The target was a SET domain-containing protein from Nitrospira: MEVKTSVIEGRGLYTKVPLRPRQKIGEYEGERISQREGRRRAKIQKWIAIVEVNNGKSIDGAEETTGFRFINHSCTPNTFMRIIGERAEFYALHPIKAGTELTLDYGDSHHNGELACTCGSRKCRKFL

The starting binder was a nanobody, numbered sequentially along its chain: EVQLVESGGGLVQAGGSLRLSCVASGITGSRIYMAWYRQPPGNERDWVATIYREVPYLADSVKGRFTVSRDNAKNTLYLQMNSLEPEDTATYYCWDAYYEIWGQGTLVTVSS

Computed backbone of the complex, before any changes:
Amino acid sequence: MEVKTSVIEGRGLYTKVPLRPRQKIGEYEGERISQREGRRRAKIQKWIAIVEVNNGKSIDGAEETTGFRFINHSCTPNTFMRIIGERAEFYALHPIKAGTELTLDYGDSHHNGELACTCGSRKCRKFL
Amino acid sequence: EVQLVESGGGLVQAGGSLRLSCVASGITGSRIYMAWYRQPPGNERDWVATIYREVPYLADSVKGRFTVSRDNAKNTLYLQMNSLEPEDTATYYCWDAYYEIWGQGTLVTVSS
Repeated sequence: MEVKTSVIEGRGLYTKVPLRPRQKIGEYEGERISQREGRRRAKIQKWIAIVEVNNGKSIDGAEETTGFRFINHSCTPNTFMRIIGERAEFYALHPIKAGTELTLDYGDSHHNGELACTCGSRKCRKFL
Repeated sequence: EVQLVESGGGLVQAGGSLRLSCVASGITGSRIYMAWYRQPPGNERDWVATIYREVPYLADSVKGRFTVSRDNAKNTLYLQMNSLEPEDTATYYCWDAYYEIWGQGTLVTVSS
């Protein structure tokens, strides 16, 4: 994995190797906190790094070093995030060539659909 | 017990069409990420299509000929196969991400 400048927004996460469909790419790492504390931090973080998991918990990736906090949104993503208990795991949806930017559908946006989407996808919802 | 059951395979002449179905049973919860694979005789299982939420993805070898879709009310994933070629001959399998299970497969034979 490699973090570098993105054509979508800011920095992005890129794969250095080809990925096969269904391949586990990695996990979101960070401080384990309550969901309530995660929501509090999400309101004040300049770059939101909070992932909500099960059992009323969240992961704050503000200091993580694996690069998954930089994964950008796409309405036609190439990855899927799976919540398993208190873990968040990333998987490839289809074959991904080396050097490709990894993307995720953020689902419900912390922006309540108020931001225009810049992913360039044909099936883009236009707002996040 | 959670099961995926494929159907709709059979013998078809080149240029023909088939629609495969994959019915999920014993499932509780959402099936957000499902896929079709195929295994040609004597070969490894190859990716054919993915559906993630409502977004389809297709292998280059089948783009323009195959379509993947689903009916959530019937817990069914579909693969519409048009303009079939002998190289499409394979056992076709359905896969579900949440349970990480495969169906037993349905055989498609395309004759020239």

All structures and binding effects described here were predicted by a model, and experiments might tell a different story.

The first variant was T50M, in the binder's CDR2. The threonine had rested against target L93 and hydrogen-bonded to its backbone. The swap was predicted to be severely damaging, and the model could no longer place the nanobody with confidence. Methionine is longer and has no hydroxyl, so it probably lost the bond while crowding a spot suited to a short side chain.

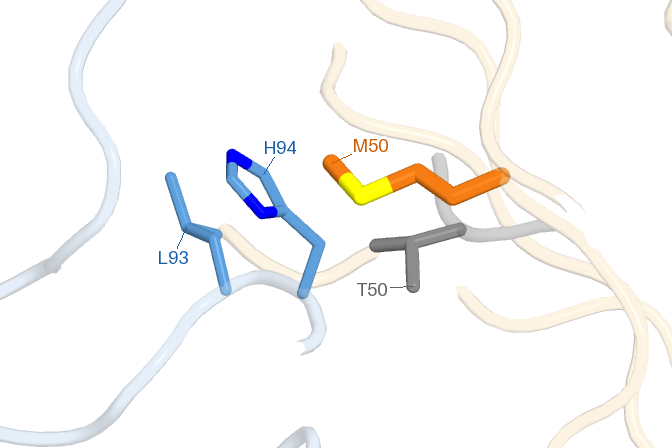
T50M beside target L93 and H94, with the old side chain in gray, the new one in orange and target residues in blue. Dashes in these pictures mark polar contacts in a single prediction; the discussion ignores those that don't recur across predictions.

Y98L changed a CDR3 tyrosine whose contact with the target was a hydrogen bond from its own backbone to R82. This was predicted to be advantageous, and the variant became the template. The leucine only grazed R82, while the backbone of neighbouring binder residue A97 took over the bond. The contacts did not really explain the gain, though the loop may have settled more comfortably without the ring.

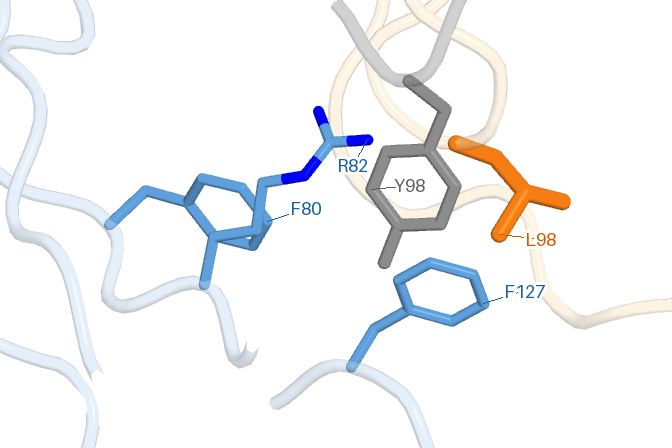
Y98L with target F80, R82 and F127.

T50Y+L98S replaced both the threonine bonded to the backbone of target L93 and the new leucine at the edge of target R82. The prediction was heavily damaging, with no reliable binding pose. Neither swap was tested alone, but the result echoed T50M, and a bulky ring at the close approach to L93 seemed the likelier cause.

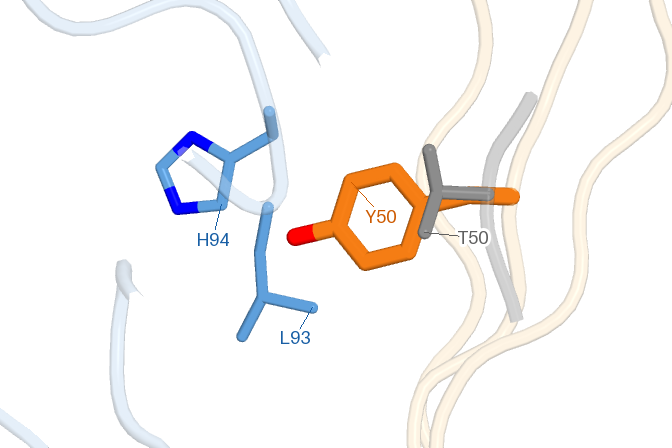
T50Y with target L93 and H94.

In CDR1, Y33F removed the hydroxyl from a tyrosine that lay against target F80 and L93 and hydrogen-bonded to the backbone of target A92. The swap was predicted to be tolerated, with no real change, so the template was kept. Phenylalanine gave up the bond but still covered F80 and L93, which suggested that nonpolar contact was the main contribution of this position.

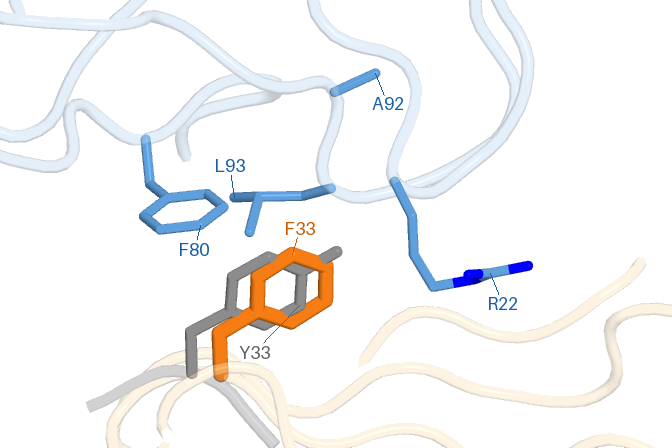
Y33F with target R22, F80, A92 and L93.

Y57A trimmed a CDR2 tyrosine that hydrogen-bonded to the backbone of target P77 and leaned on target H94. The model predicted this to be damaging. Alanine still touched H94 but could not bond to P77. Elsewhere, binder Y33 gained a hydrogen bond to the L93 backbone and binder I32 left F80. The tyrosine's reach to P77 had probably helped secure this edge of the interface.

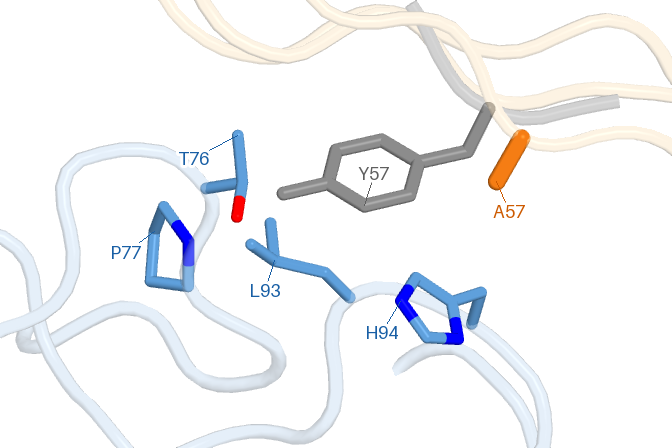
Y57A with target T76, P77, L93 and H94.

Y33G+R53Y took away the ring that covered target F80 and L93 and bonded to A92, together with a CDR2 arginine that formed a salt bridge with target D105. Together they were predicted to be very damaging, and no convincing complex emerged. Glycine would have left the hydrophobic patch uncovered and loosened CDR1, a plausible cause, although the tyrosine at 53 could have contributed.

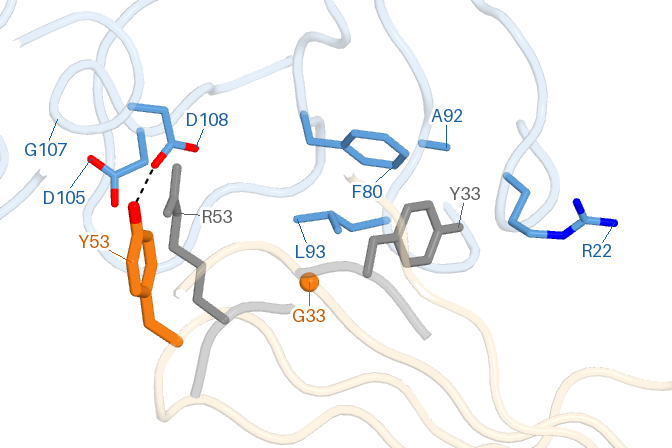
Y33G+R53Y with target R22, F80, A92, L93, D105, G107 and D108.

V55Y enlarged a CDR2 valine that sat against target T76. A damaging effect was predicted. The tyrosine kept T76 and extended to target C75 and K123, but binder I32 lost touch with F80 and binder A97 lost its backbone bond to R82. The extra contact at the rim apparently came at the cost of how CDR1 and CDR3 were seated.

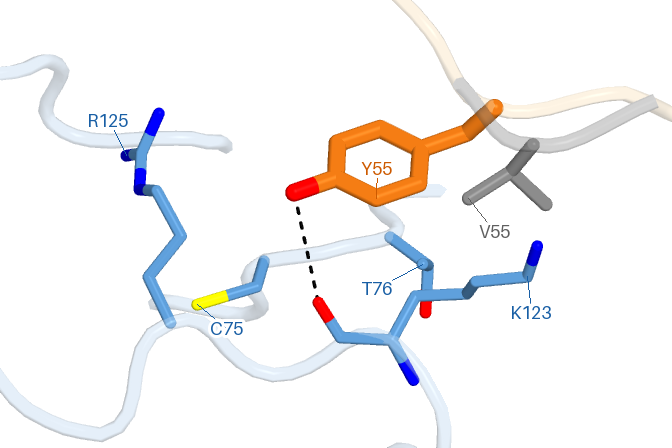
V55Y with target C75, T76, K123 and R125.

Y33I put a branched aliphatic side chain in place of the tyrosine on target F80, L93 and the A92 backbone. It was predicted to be tolerated, about level with the template, and was not carried forward. Isoleucine held on to F80 and L93 without the A92 bond. Around it, binder Y52 gained a hydrogen bond to D105, V55 reached K123, and A97 met F80 as I32 and Y52 withdrew from it. As with phenylalanine, a hydrophobic side chain seemed enough to hold the site.

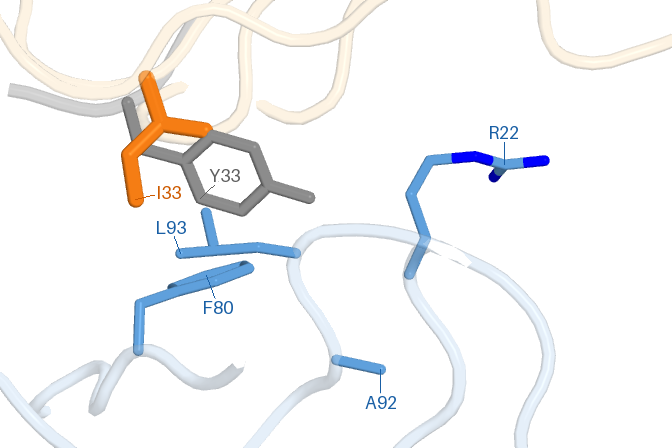
Y33I with target R22, F80, A92 and L93.

Y57N+A97D altered the tyrosine that bonded to target P77 and touched H94, and the CDR3 alanine whose backbone bonded to target R82. The combination was predicted to be damaging. Asparagine kept H94 but lost P77, as alanine had. The aspartate looked well placed, retaining the backbone bond, touching target R22 and F80, and forming salt bridges with R22 and R82. Binder E100 also paired with R22, but framework Y37 lost its hydrogen bond to that arginine, Y33 switched its bond from A92 to L93, and I32 left F80. Losing the P77 bond might have accounted for the result, so the aspartate's own effect remained unknown.

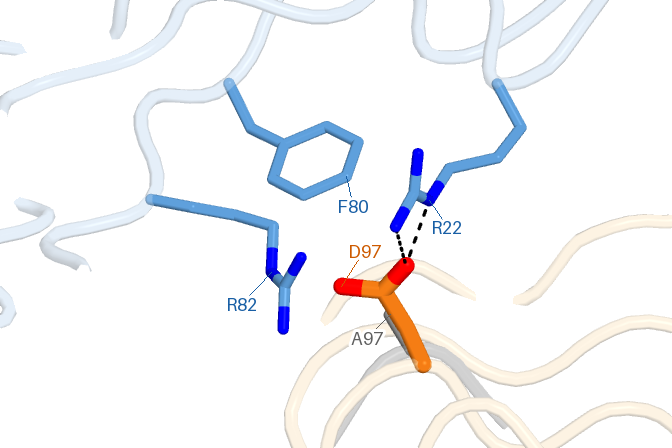
A97D with target R22, F80 and R82.

Y33R+Y52H replaced the tyrosine on target F80, L93 and A92, along with a CDR2 tyrosine that lay across target P77, F80 and L93. This variant was predicted to be strongly damaging, and its position on the target became uncertain. Both swaps brought more polar groups onto the same hydrophobic patch, where burying a charge would presumably be costly, but their effects could not be separated.

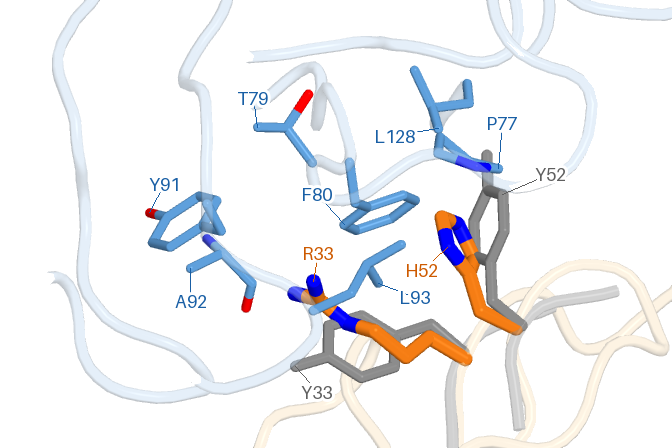
Y33R+Y52H, overlaid on the template's pose, with target P77, T79, F80, Y91, A92, L93 and L128.

I32R changed the CDR1 isoleucine that touched target F80. On its own, this swap was predicted to be severely damaging. The arginine found no stable partner on the target. Binder A97 came against F80 but lost its backbone bond to R82, and binder Y33 lost its bond to A92. A long, charged side chain beside F80 probably disturbed the neighbouring loops, a cost beyond the loss of the isoleucine's own contact.

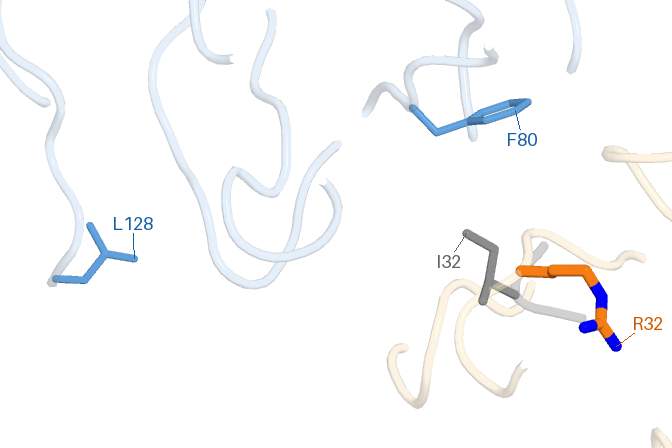
I32R with target F80 and L128.

Y33L+R53G again exchanged the tyrosine on target F80, L93 and A92, this time while removing the arginine paired with target D105. The pair was predicted to be damaging. Leucine still covered F80 and L93, but glycine made no lasting contact, the nanobody shifted, and binder I32 came off F80. Since other hydrophobic residues had been tolerated at 33, suspicion fell on the glycine, perhaps through a more flexible CDR2, although leucine's shape could also have mattered.

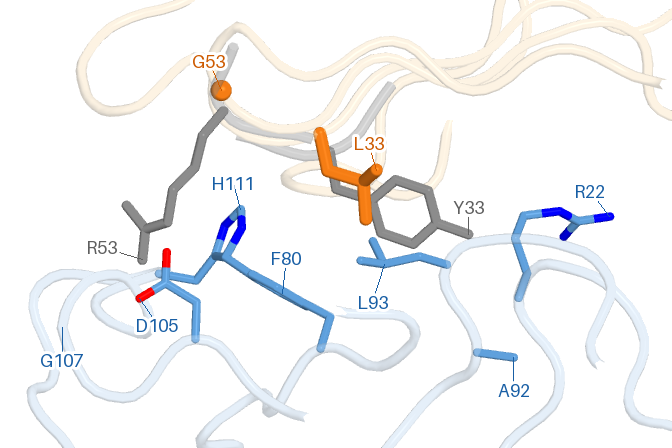
Y33L+R53G with target R22, F80, A92, L93, D105, G107 and H111.

Y33W+A97F enlarged both the tyrosine on target F80, L93 and A92 and the alanine whose backbone bonded to target R82. This was predicted to be highly advantageous, and it became the new template. The tryptophan spread across target R22, F80, Y91, A92 and L93, while the phenylalanine settled against F80, R82 and Y91. Binder Y52 gained a hydrogen bond to D105, and binder E100 stopped packing against R82 but kept its salt bridge. The former hydrogen bonds at 33 and 97 were both gone, so the gain most likely came from the rings jointly burying more surface around F80 and Y91. This variant alone could not divide the credit between them.

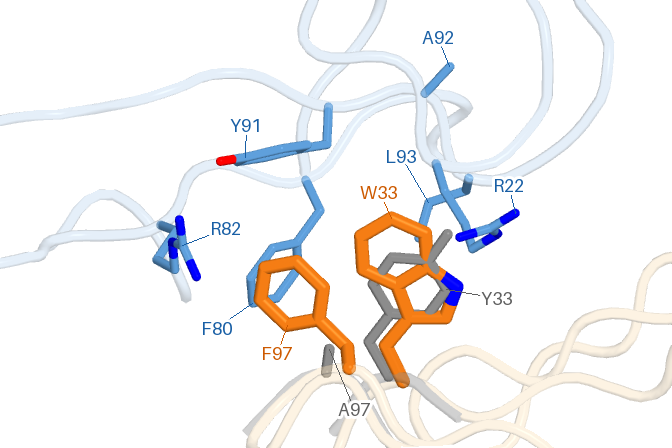
Y33W+A97F with target R22, F80, R82, Y91, A92 and L93.

F97T then replaced the ring lying on target F80, R82 and Y91 with a small polar side chain, leaving W33 in place. The prediction was that this would be damaging. Threonine only brushed R82, and although binder E100 moved back against that arginine, the contacts with F80 and Y91 were lost at this position. The phenylalanine therefore appeared to contribute in its own right, probably by covering that aromatic surface.

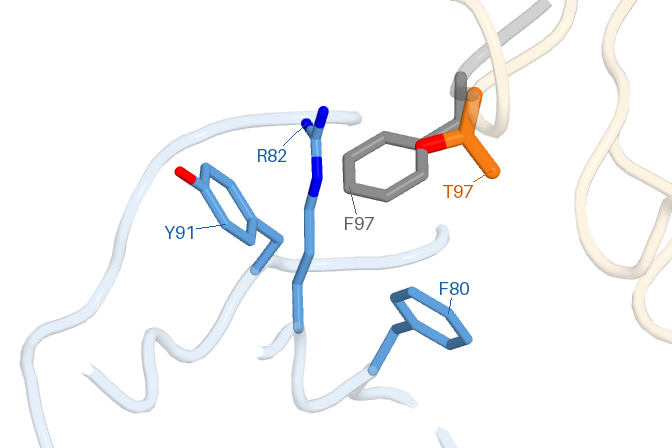
F97T with target F80, R82 and Y91.

I32P+Y52H changed an isoleucine that by now only skimmed target F80, and the tyrosine that covered target P77, F80, L93 and D105 and hydrogen-bonded to D105. It was predicted to be damaging. The nanobody slid to a new pose in which the proline, the histidine and W33 all engaged target D108, and binder R53 bonded to the backbone of target G107. Histidine kept P77 and D105 but left F80 and L93, and W33 came away from R22, Y91 and A92. Whichever swap drove the movement, the new polar contacts seemed a poor exchange for the lost packing.

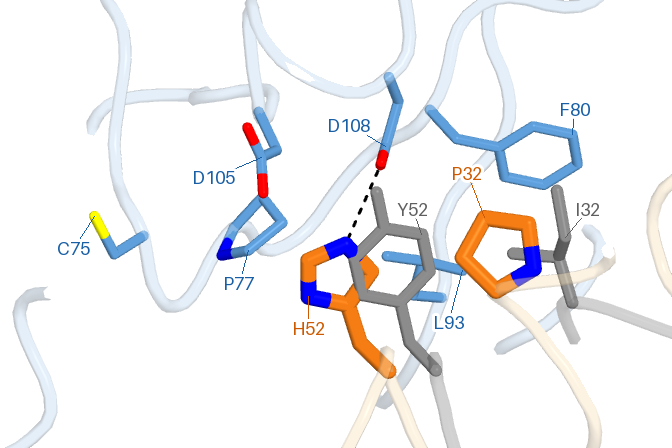
I32P+Y52H with target C75, P77, F80, L93, D105 and D108.

R53D reversed the charge of the binder arginine that formed the salt bridge with target D105. The swap was predicted to be tolerated, making no appreciable difference, and the template stayed as it was. The aspartate had no persistent contact with the target, so the salt bridge was apparently worth little on this template, perhaps because it was exposed to solvent. That also made the lost charge a less likely explanation for the earlier variants containing R53Y or R53G.

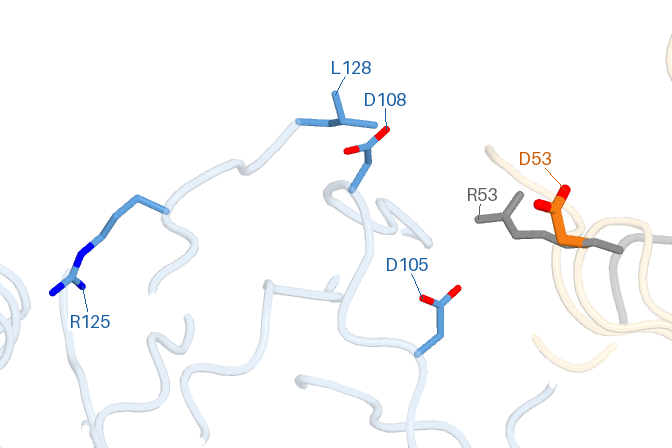
R53D with target D105, D108, R125 and L128.

The best design overall was Y33W+A97F+Y98L, predicted to be highly advantageous relative to the starting nanobody and to have a confidently modelled interface: EVQLVESGGGLVQAGGSLRLSCVASGITGSRIWMAWYRQPPGNERDWVATIYREVPYLADSVKGRFTVSRDNAKNTLYLQMNSLEPEDTATYYCWDFLYEIWGQGTLVTVSS

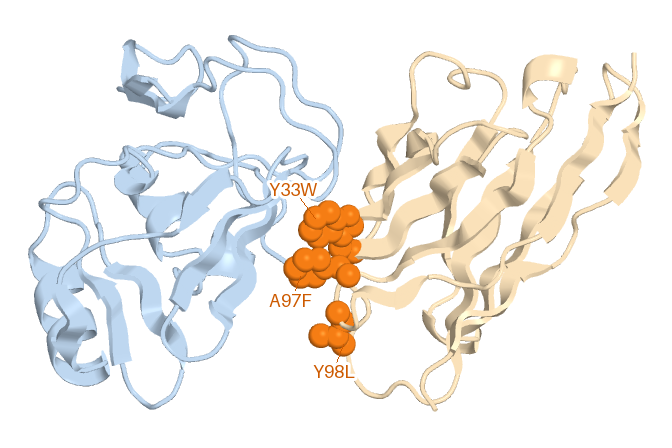
The whole final complex, with the target in pale blue, the binder in pale orange and the side chains that differ from the start as orange spheres.

Taken together, the predictions favored a binder that covered the target's F80, Y91 and L93 with large hydrophobic side chains. Tryptophan at binder position 33 with phenylalanine at 97 did this best, with Y52 alongside and leucine preferred to tyrosine at 98. Around that core they favored a short threonine at 50 bonded to the L93 backbone, a tyrosine at 57 reaching the P77 backbone, and a compact valine at 55. Binder Y37, W95 and W102 against target R22, W47 against target P21, H94 and P95, and E100 paired with target R82 completed the interface, though none was varied.

The predictions went against bulk at 50 or 55, arginine at 32, and shorter side chains at 57 or in place of F97. Variants with glycine or arginine at 33, histidine at 52 or glycine at 53 also fared poorly, though only in combinations. The salt bridge to target D105 appeared dispensable, and new polar contacts were not predicted to help when they came with the loss of core packing or of bonds to the target's backbone.